Biochemist: How does a small protein grip a surface where exposed hydrophobic side chains sit among charged and polar ones? It has to cover the first kind without stranding the second away from water.

Structural biologist: That is the problem on RusA, a crossover junction endodeoxyribonuclease from Corynebacterium. Every structure and effect here is predicted, and none rests on a binding measurement.

Biochemist: The target sequence, possibly one domain of the protein, is: MTAPTTTPLLDCFIPGVPATQGSKRHVGNGRLVEMDKKLPTWRETIRLICRTKYKGEPIDAPVFVSVTFYLDRPKRPKFDRPATPGDLDKYMRALGDGLTGVVLKDDARIVHWDARKEYAPDSHMTGAHVTVKNAA

The starting minibinder, 84 residues long, is: NLEEEDRKLFEDFVEIAREAFKHYPIEQAVLVLFNLLRNSRYKKMMKYFLEHKEEEAVKRLSEAMGLSEEEVRKILKEFKEVIQ

Predicted structure:
């Protein structure tokens, strides 16, 4: 049994409210909509944080990506875990897109995902904990 | 050690500010930082630095943002409204 010990290529927490593609838009009057358009998307936040934490050339090799998305807990959750609208694979796609061009040359390099949704411990601890490791 | 953790979060915040001001217009970069301060750990860290180490915070953020200390103090005044 050979289990090489590898240091993660990335191990960081991305603060913010995880979103699927396009879900940051708000319904409201025109002034509120225009202000919200100035905020970075979740994907832009991923890219910013990853640029801060990863200083090398984008990885052009197979990788494993591990992620926990910490979501807002409603006041009366139906389940202990967020089996709620916002499909896990859509959160994973947003993360993969955000890693592309920053940490990874192409998210096609991801050969393994370990992903889950969880409720954040409190509403101000939402975000994602992301780890990227060499597959080899 | 809570002070060591606040120091680490402050260093992280400074580097995020540097990257944001490098890649986004000032208005959007400030909004990124406002968004971070809604997170309770960053809020607690910033409250500590503004209460006990404000001059250090001003100098470090001025260097990171590429703004004068006066401009940074204006931004920090807005942060104080968020971290109340």
């Amino acid at each position: 049994m050979t289990a090489p010990t590898t240091t993660p290529l990335l191990d960081c927490f991305i603060p913010g409210v995880p979103a699927t593609q396009g879900s940051k838009r708000h319904v409201g009057n025109g002034r509120l909509v225009e202000m919200d358009k100035k905020l970075p998307t979740w994907r832009e936040t991923i890219r910013l944080i990853c640029r801060t934490k990863y200083k090398g050339e984008p990885i052009d090799a197979p990788v494993f990506v591990s992620v926990t998305f910490y979501l807002d807990r409603p006041k009366r959750p139906k389940f202990d875990r967020p089996a709620t609208p916002g499909d896990l694979d859509k959160y994973m796609r947003a993360l993969g897109d955000g890693l592309t061009g920053v940490v990874l040359k192409d998210d096609a390099r991801i050969v393994h995902w370990d992903a889950r949704k969880e409720y954040a411990p409190d509403s101000h601890m939402t975000g994602a904990h992301v780890t990227v490791k060499n597959a080899a | 050690n809570l002070e060591e953790e606040d120091r680490k979060l402050f260093e992280d915040f400074v580097e995020i500010a540097r990257e944001a001001f490098k890649h986004y217009p000032i208005e959007q970069a400030v909004l990124v930082l406002f968004n971070l301060l809604r997170n309770s750990r960053y809020k607690k860290m910033m409250k500590y630095f503004l209460e006990h180490k404000e001059e250090e915070a001003v100098k470090r953020l001025s260097e990171a943002m590429g703004l004068s200390e006066e401009e940074v103090r204006k931004i920090l005044k807005e942060f104080k409204e968020v971290i109340q």

What does N35E+L36V+K43R+I83V do to the binder?

Structural biologist: Predicted binding is improved, and this becomes the baseline. The starting design has no reliable placement, whereas now E35 and V36 in helix 2 rest against target T41 and P15, respectively. R43 in helix 3 hydrogen-bonds to target H124 and lies against it, while V83 in helix 5 makes no lasting contact. No single mutation can take the credit.

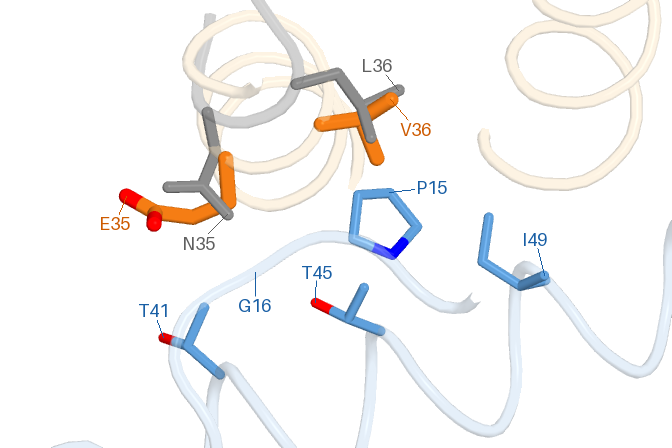
N35E and L36V near target P15, T41 and T45, with old side chains gray, new ones orange and target residues blue. Here and below, any dashes link polar atoms that lie close in one sampled model; a bond that most other predictions lack is treated as absent in the text.

Biochemist: What about S40L, in helix 3?

Structural biologist: Predicted binding is unchanged, so serine stays. Either residue forms a backbone-to-backbone hydrogen bond with target H124. Leucine adds packing against target H124 and M125, to no evident benefit.

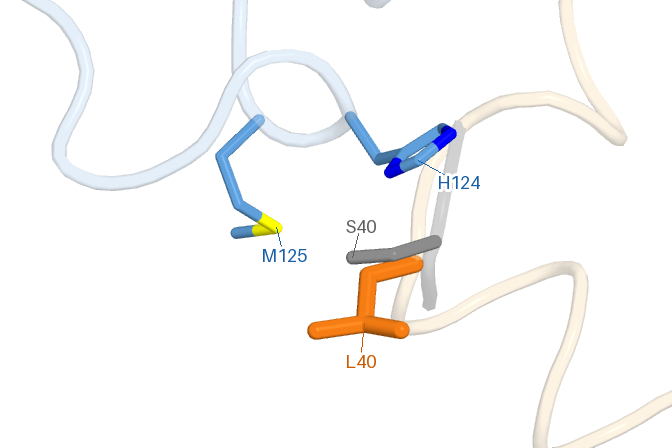
S40L beside target H124 and M125.

Biochemist: And L9A, in helix 1?

Structural biologist: It is expected to enhance affinity, and it joins the baseline. Neither side chain has a persistent contact with the target, so the interface doesn't explain the gain.

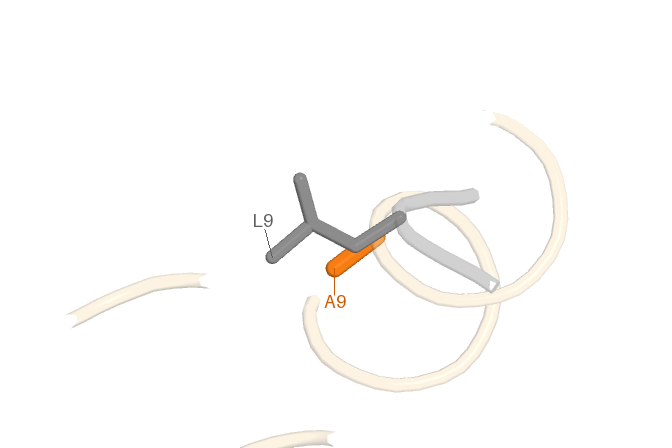
L9A, with no target residue close enough to draw.

Biochemist: How does N39L, in the loop after helix 2, fare?

Structural biologist: It is predicted to weaken binding greatly and is dropped. Asparagine touches target P15 and hydrogen-bonds to the backbone of target H124. With leucine, the binder has no dependable pose. Losing that bond may matter in this baseline, since leucine's side chain cannot form one.

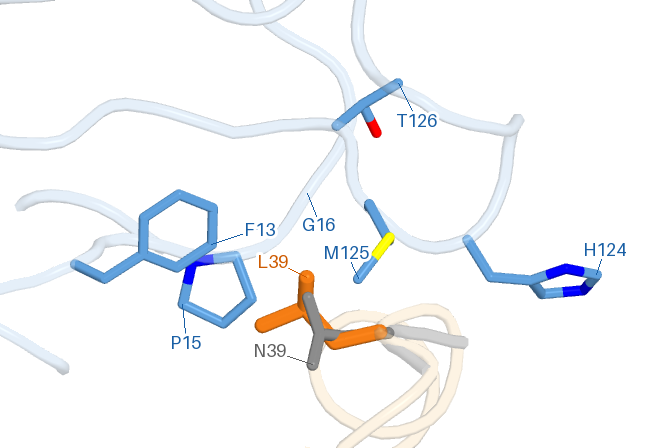
N39L laid onto the earlier pose, near target F13, P15 and H124.

Biochemist: What happens with R43Q?

Structural biologist: Predicted binding is sharply reduced, so we keep arginine. It lies against target H124, which the shorter glutamine only grazes. Arginine's reach and flat guanidinium group may suit the histidine ring.

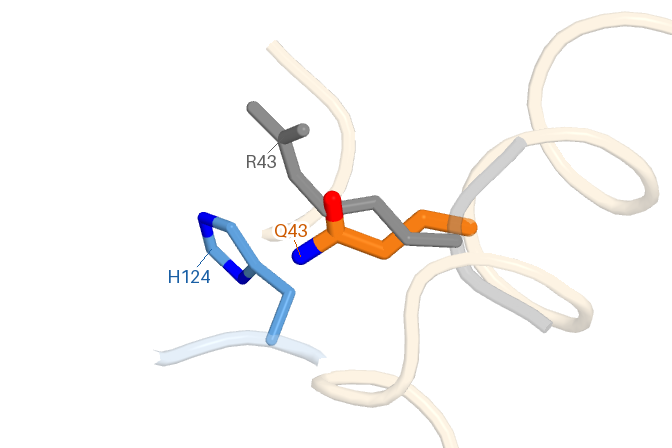
R43Q beside target H124.

Biochemist: And Y24H, in the loop after helix 1?

Structural biologist: That design is predicted to bind more weakly, and tyrosine stays. Tyrosine hydrogen-bonds to target E44, including its backbone, and packs against target E44 and L48. The smaller histidine still bonds to and touches E44, but loses the backbone bond and L48. Binder I16 also leaves target L48, and binder E19 loses its salt bridge to target K55, suggesting that helix 1 shifts.

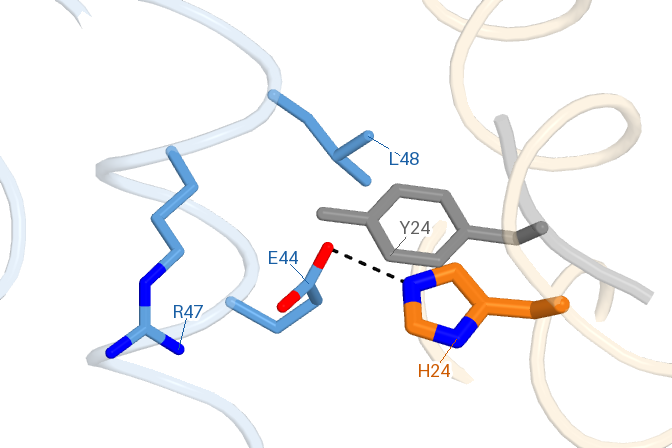
Y24H near target E44, R47 and L48.

Biochemist: What comes of I16T+H23W+Y24W+R38H?

Structural biologist: It is predicted to destabilize the complex severely and is discarded. In the baseline, I16 nestles against target L48, I49 and T52, H23 leans on target R51, Y24 holds target E44, and R38 skims target V17 and H124. The variant has no convincing placement. Lost hydrophobic surface or bulky tryptophans could be responsible, but the effects can't be separated.

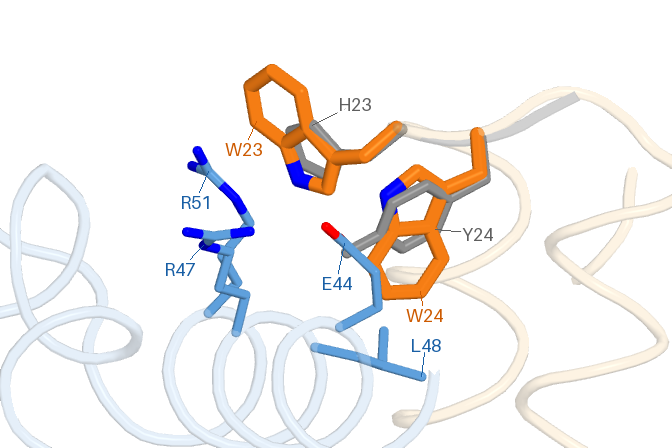
H23W and Y24W laid onto the earlier pose, near target E44, L48 and R51.

Biochemist: What about R38P, in helix 2?

Structural biologist: Expected affinity falls steeply, so it isn't kept. Arginine only brushes the target, whereas the proline's backbone hydrogen-bonds to target H124, and binder E35 gains a bond to the backbone of target V17. Those gains don't explain the loss. Proline lacks an amide hydrogen and may distort the end of the helix.

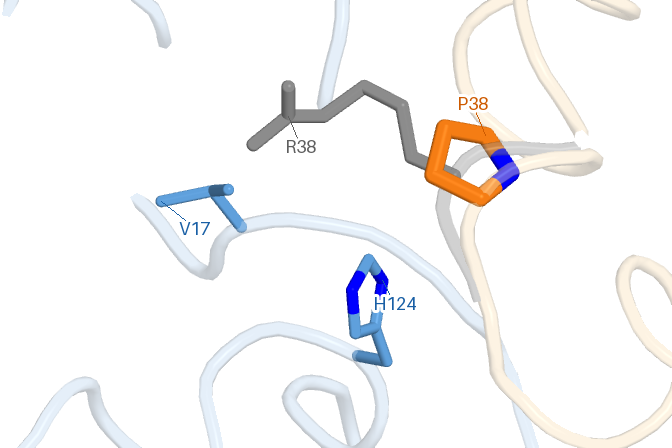
R38P near target V17 and H124.

Biochemist: And D12E+E19Q+Y24F+N39H?

Structural biologist: Predicted binding is greatly reduced, and the baseline stands. There, D12 and E19 in helix 1 form salt bridges with target K53 and K55, respectively. The mutations lengthen the first acid, neutralize the second, remove the Y24 hydroxyl and replace the N39 amide. No trustworthy pose remains, and I can't single out a cause.

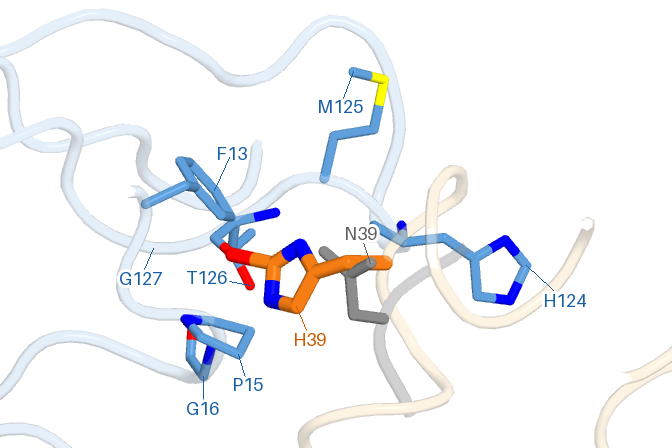
N39H near target F13, P15 and H124.

Biochemist: What does reversing a charge with R43E do?

Structural biologist: It is expected to reduce affinity, so arginine remains. Glutamate hydrogen-bonds to target H124 in place of arginine's packing. It does less predicted harm than neutral glutamine, so charge alone can't explain this position. How well the side chain engages the histidine may matter more.

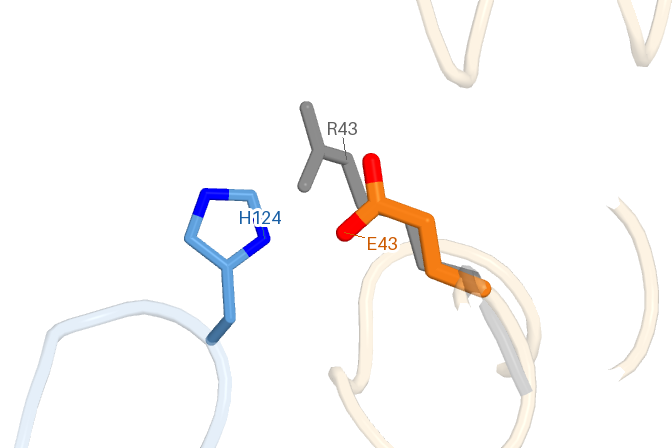
R43E beside target H124.

Biochemist: How about E19D+V36I+R38H+N39D?

Structural biologist: This design is predicted to bind far more weakly and is set aside. The baseline has E19 against target T52 and K55, and V36 and N39 against target P15, but the variant finds no reliable position. The substitutions are mostly conservative, yet together they alter reach, bulk and charge at both ends of the site. Their individual effects are unknown.

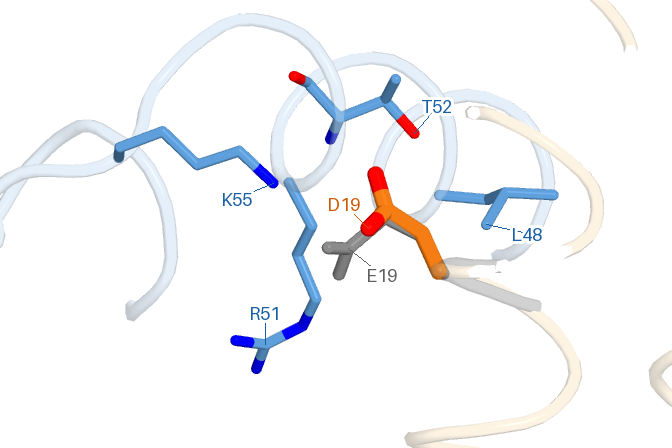
E19D laid onto the earlier pose, near target T52 and K55.

Biochemist: And V32L, in helix 2?

Structural biologist: It is predicted to strengthen binding greatly and enters the baseline. Valine contacts target T45 and L48, while leucine contacts target E44 and L48. Binder Y24 also gains a hydrogen bond to target R51. The longer side chain probably fills the space against the target helix better, and leucine generally suits a helix more than valine does.

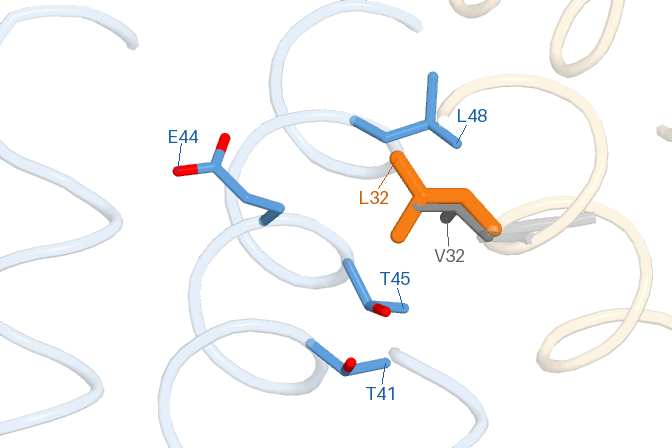
V32L near target E44, T45 and L48.

Biochemist: What about A20L, in helix 1?

Structural biologist: Predicted binding is much reduced, so alanine stays. Both residues touch target L48, but with leucine here, binder L32 loses its own contact with L48. I infer that the extra bulk crowds out a useful neighbor.

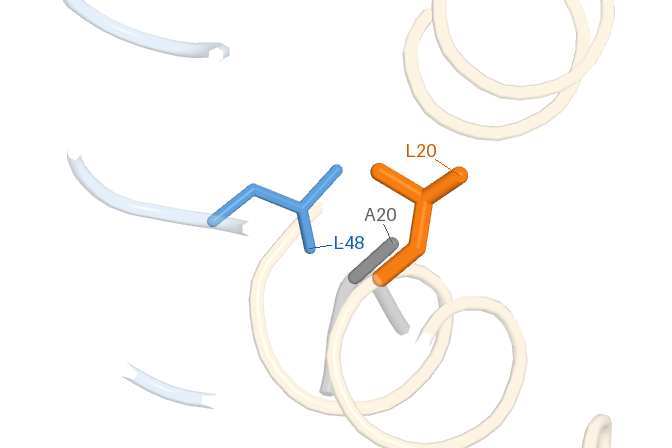
A20L beside target L48.

Biochemist: How does V36R turn out?

Structural biologist: It is predicted to destabilize the complex drastically and is not adopted. Valine sits against the nonpolar ring of target P15, and with arginine the pose becomes uncertain. A long, charged side chain is probably hard to accommodate there.

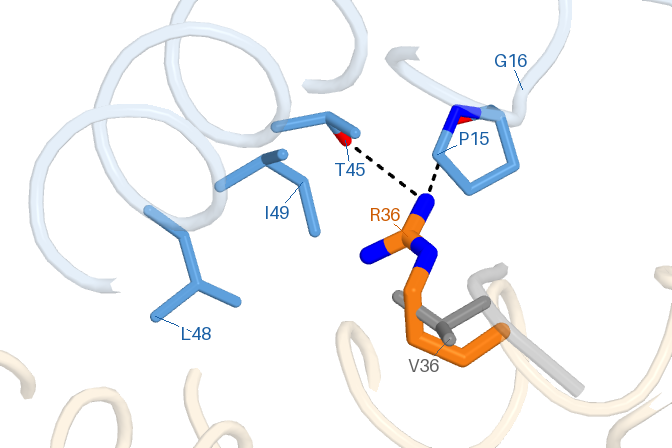
V36R near target P15, T45 and I49.

Biochemist: And E19Q on its own?

Structural biologist: Predicted binding is essentially unchanged, and we retain glutamate. Glutamine still touches target T52 but gives up the salt bridge to target K55. Binder E15, a helical turn away, now contacts T52 and pairs with K55, which may compensate.

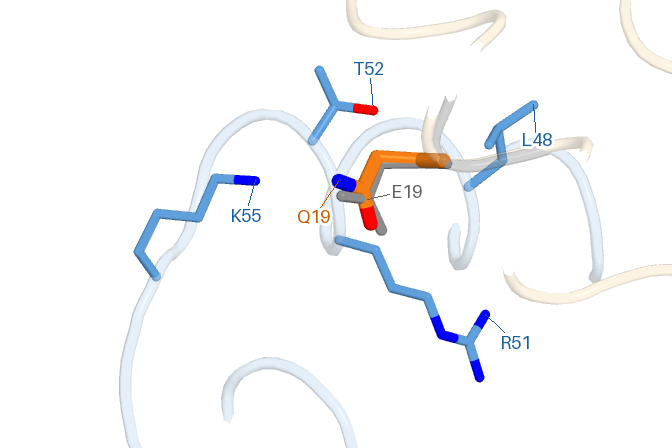
E19Q near target T52 and K55.

Biochemist: What does I16H do?

Structural biologist: Expected affinity drops a long way, so isoleucine stays. It fits against target L48, I49 and T52, whereas histidine leaves the binder without a credible pose. A polar, rigid ring seems poorly matched to that largely hydrophobic patch.

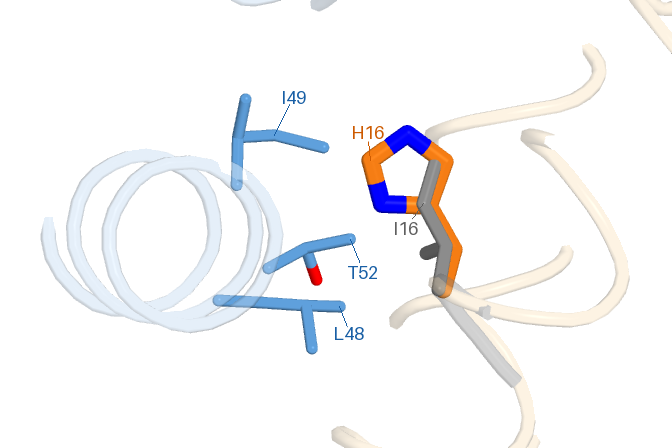
I16H laid onto the earlier pose, near target L48, I49 and T52.

Biochemist: And K8E, in helix 1?

Structural biologist: It leaves predicted binding about the same and isn't carried forward. Neither residue keeps in touch with the target. Binder Y24 loses its hydrogen bond to target R51, which suggests that this bond is not the main benefit of V32L.

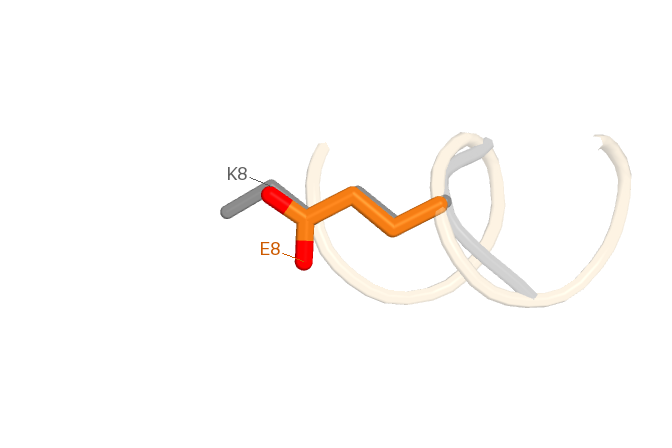
K8E, with no target residue close enough to draw.

Biochemist: What happens with N39F?

Structural biologist: Predicted binding is about unchanged, so asparagine stays. In this baseline it touches target P15 but no longer bonds to the backbone of target H124. Phenylalanine spreads across target F13, P15 and M125, and binder S40 also reaches M125, without a net gain. The position therefore needn't be polar, although N39L arose on a different baseline, so the comparison is indirect.

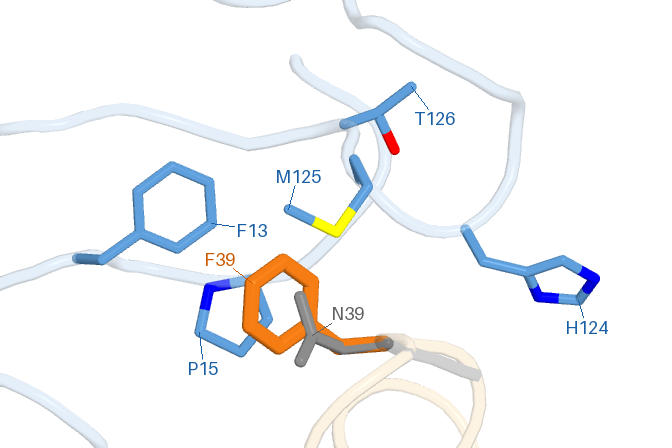
N39F near target F13, P15 and M125.

Biochemist: Which design is best overall?

Structural biologist: The one carrying L9A+V32L+N35E+L36V+K43R+I83V. It is predicted to bind far more tightly than the start, with a confidently modelled interface.

Its sequence is: NLEEEDRKAFEDFVEIAREAFKHYPIEQAVLLLFEVLRNSRYRKMMKYFLEHKEEEAVKRLSEAMGLSEEEVRKILKEFKEVVQ

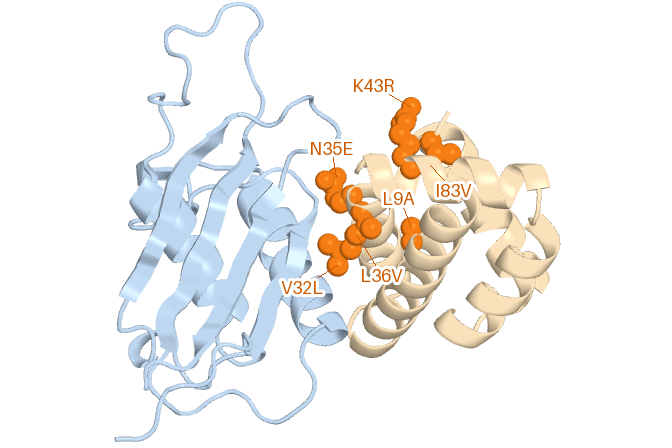
The final complex, with the target pale blue, the binder pale orange and side chains that differ from the start as orange spheres.

Biochemist: So what does this target want from a binder?

Structural biologist: The predictions favor closely fitted nonpolar side chains around target L48: isoleucine at binder position 16, a small alanine at 20 and leucine at 32. Beside them, they favor tyrosine at 24 to hydrogen-bond with target E44. Binder D12 and E19 supply acids for target K53 and K55, though the E19 charge appears dispensable with binder E15 nearby.

Across the site, they favor a compact valine at binder 36 against target P15, with asparagine or phenylalanine at 39. Target H124 is held by the backbone of binder residues 38 and 40 and by arginine at 43.

They disfavor histidine at binder 16 or 24, leucine at 20, arginine at 36, proline at 38, and glutamine or glutamate at 43, and they make leucine at 39 a risk. Extra hydrophobic contact around target M125 brings no predicted gain, so fit appears to matter more than added bulk.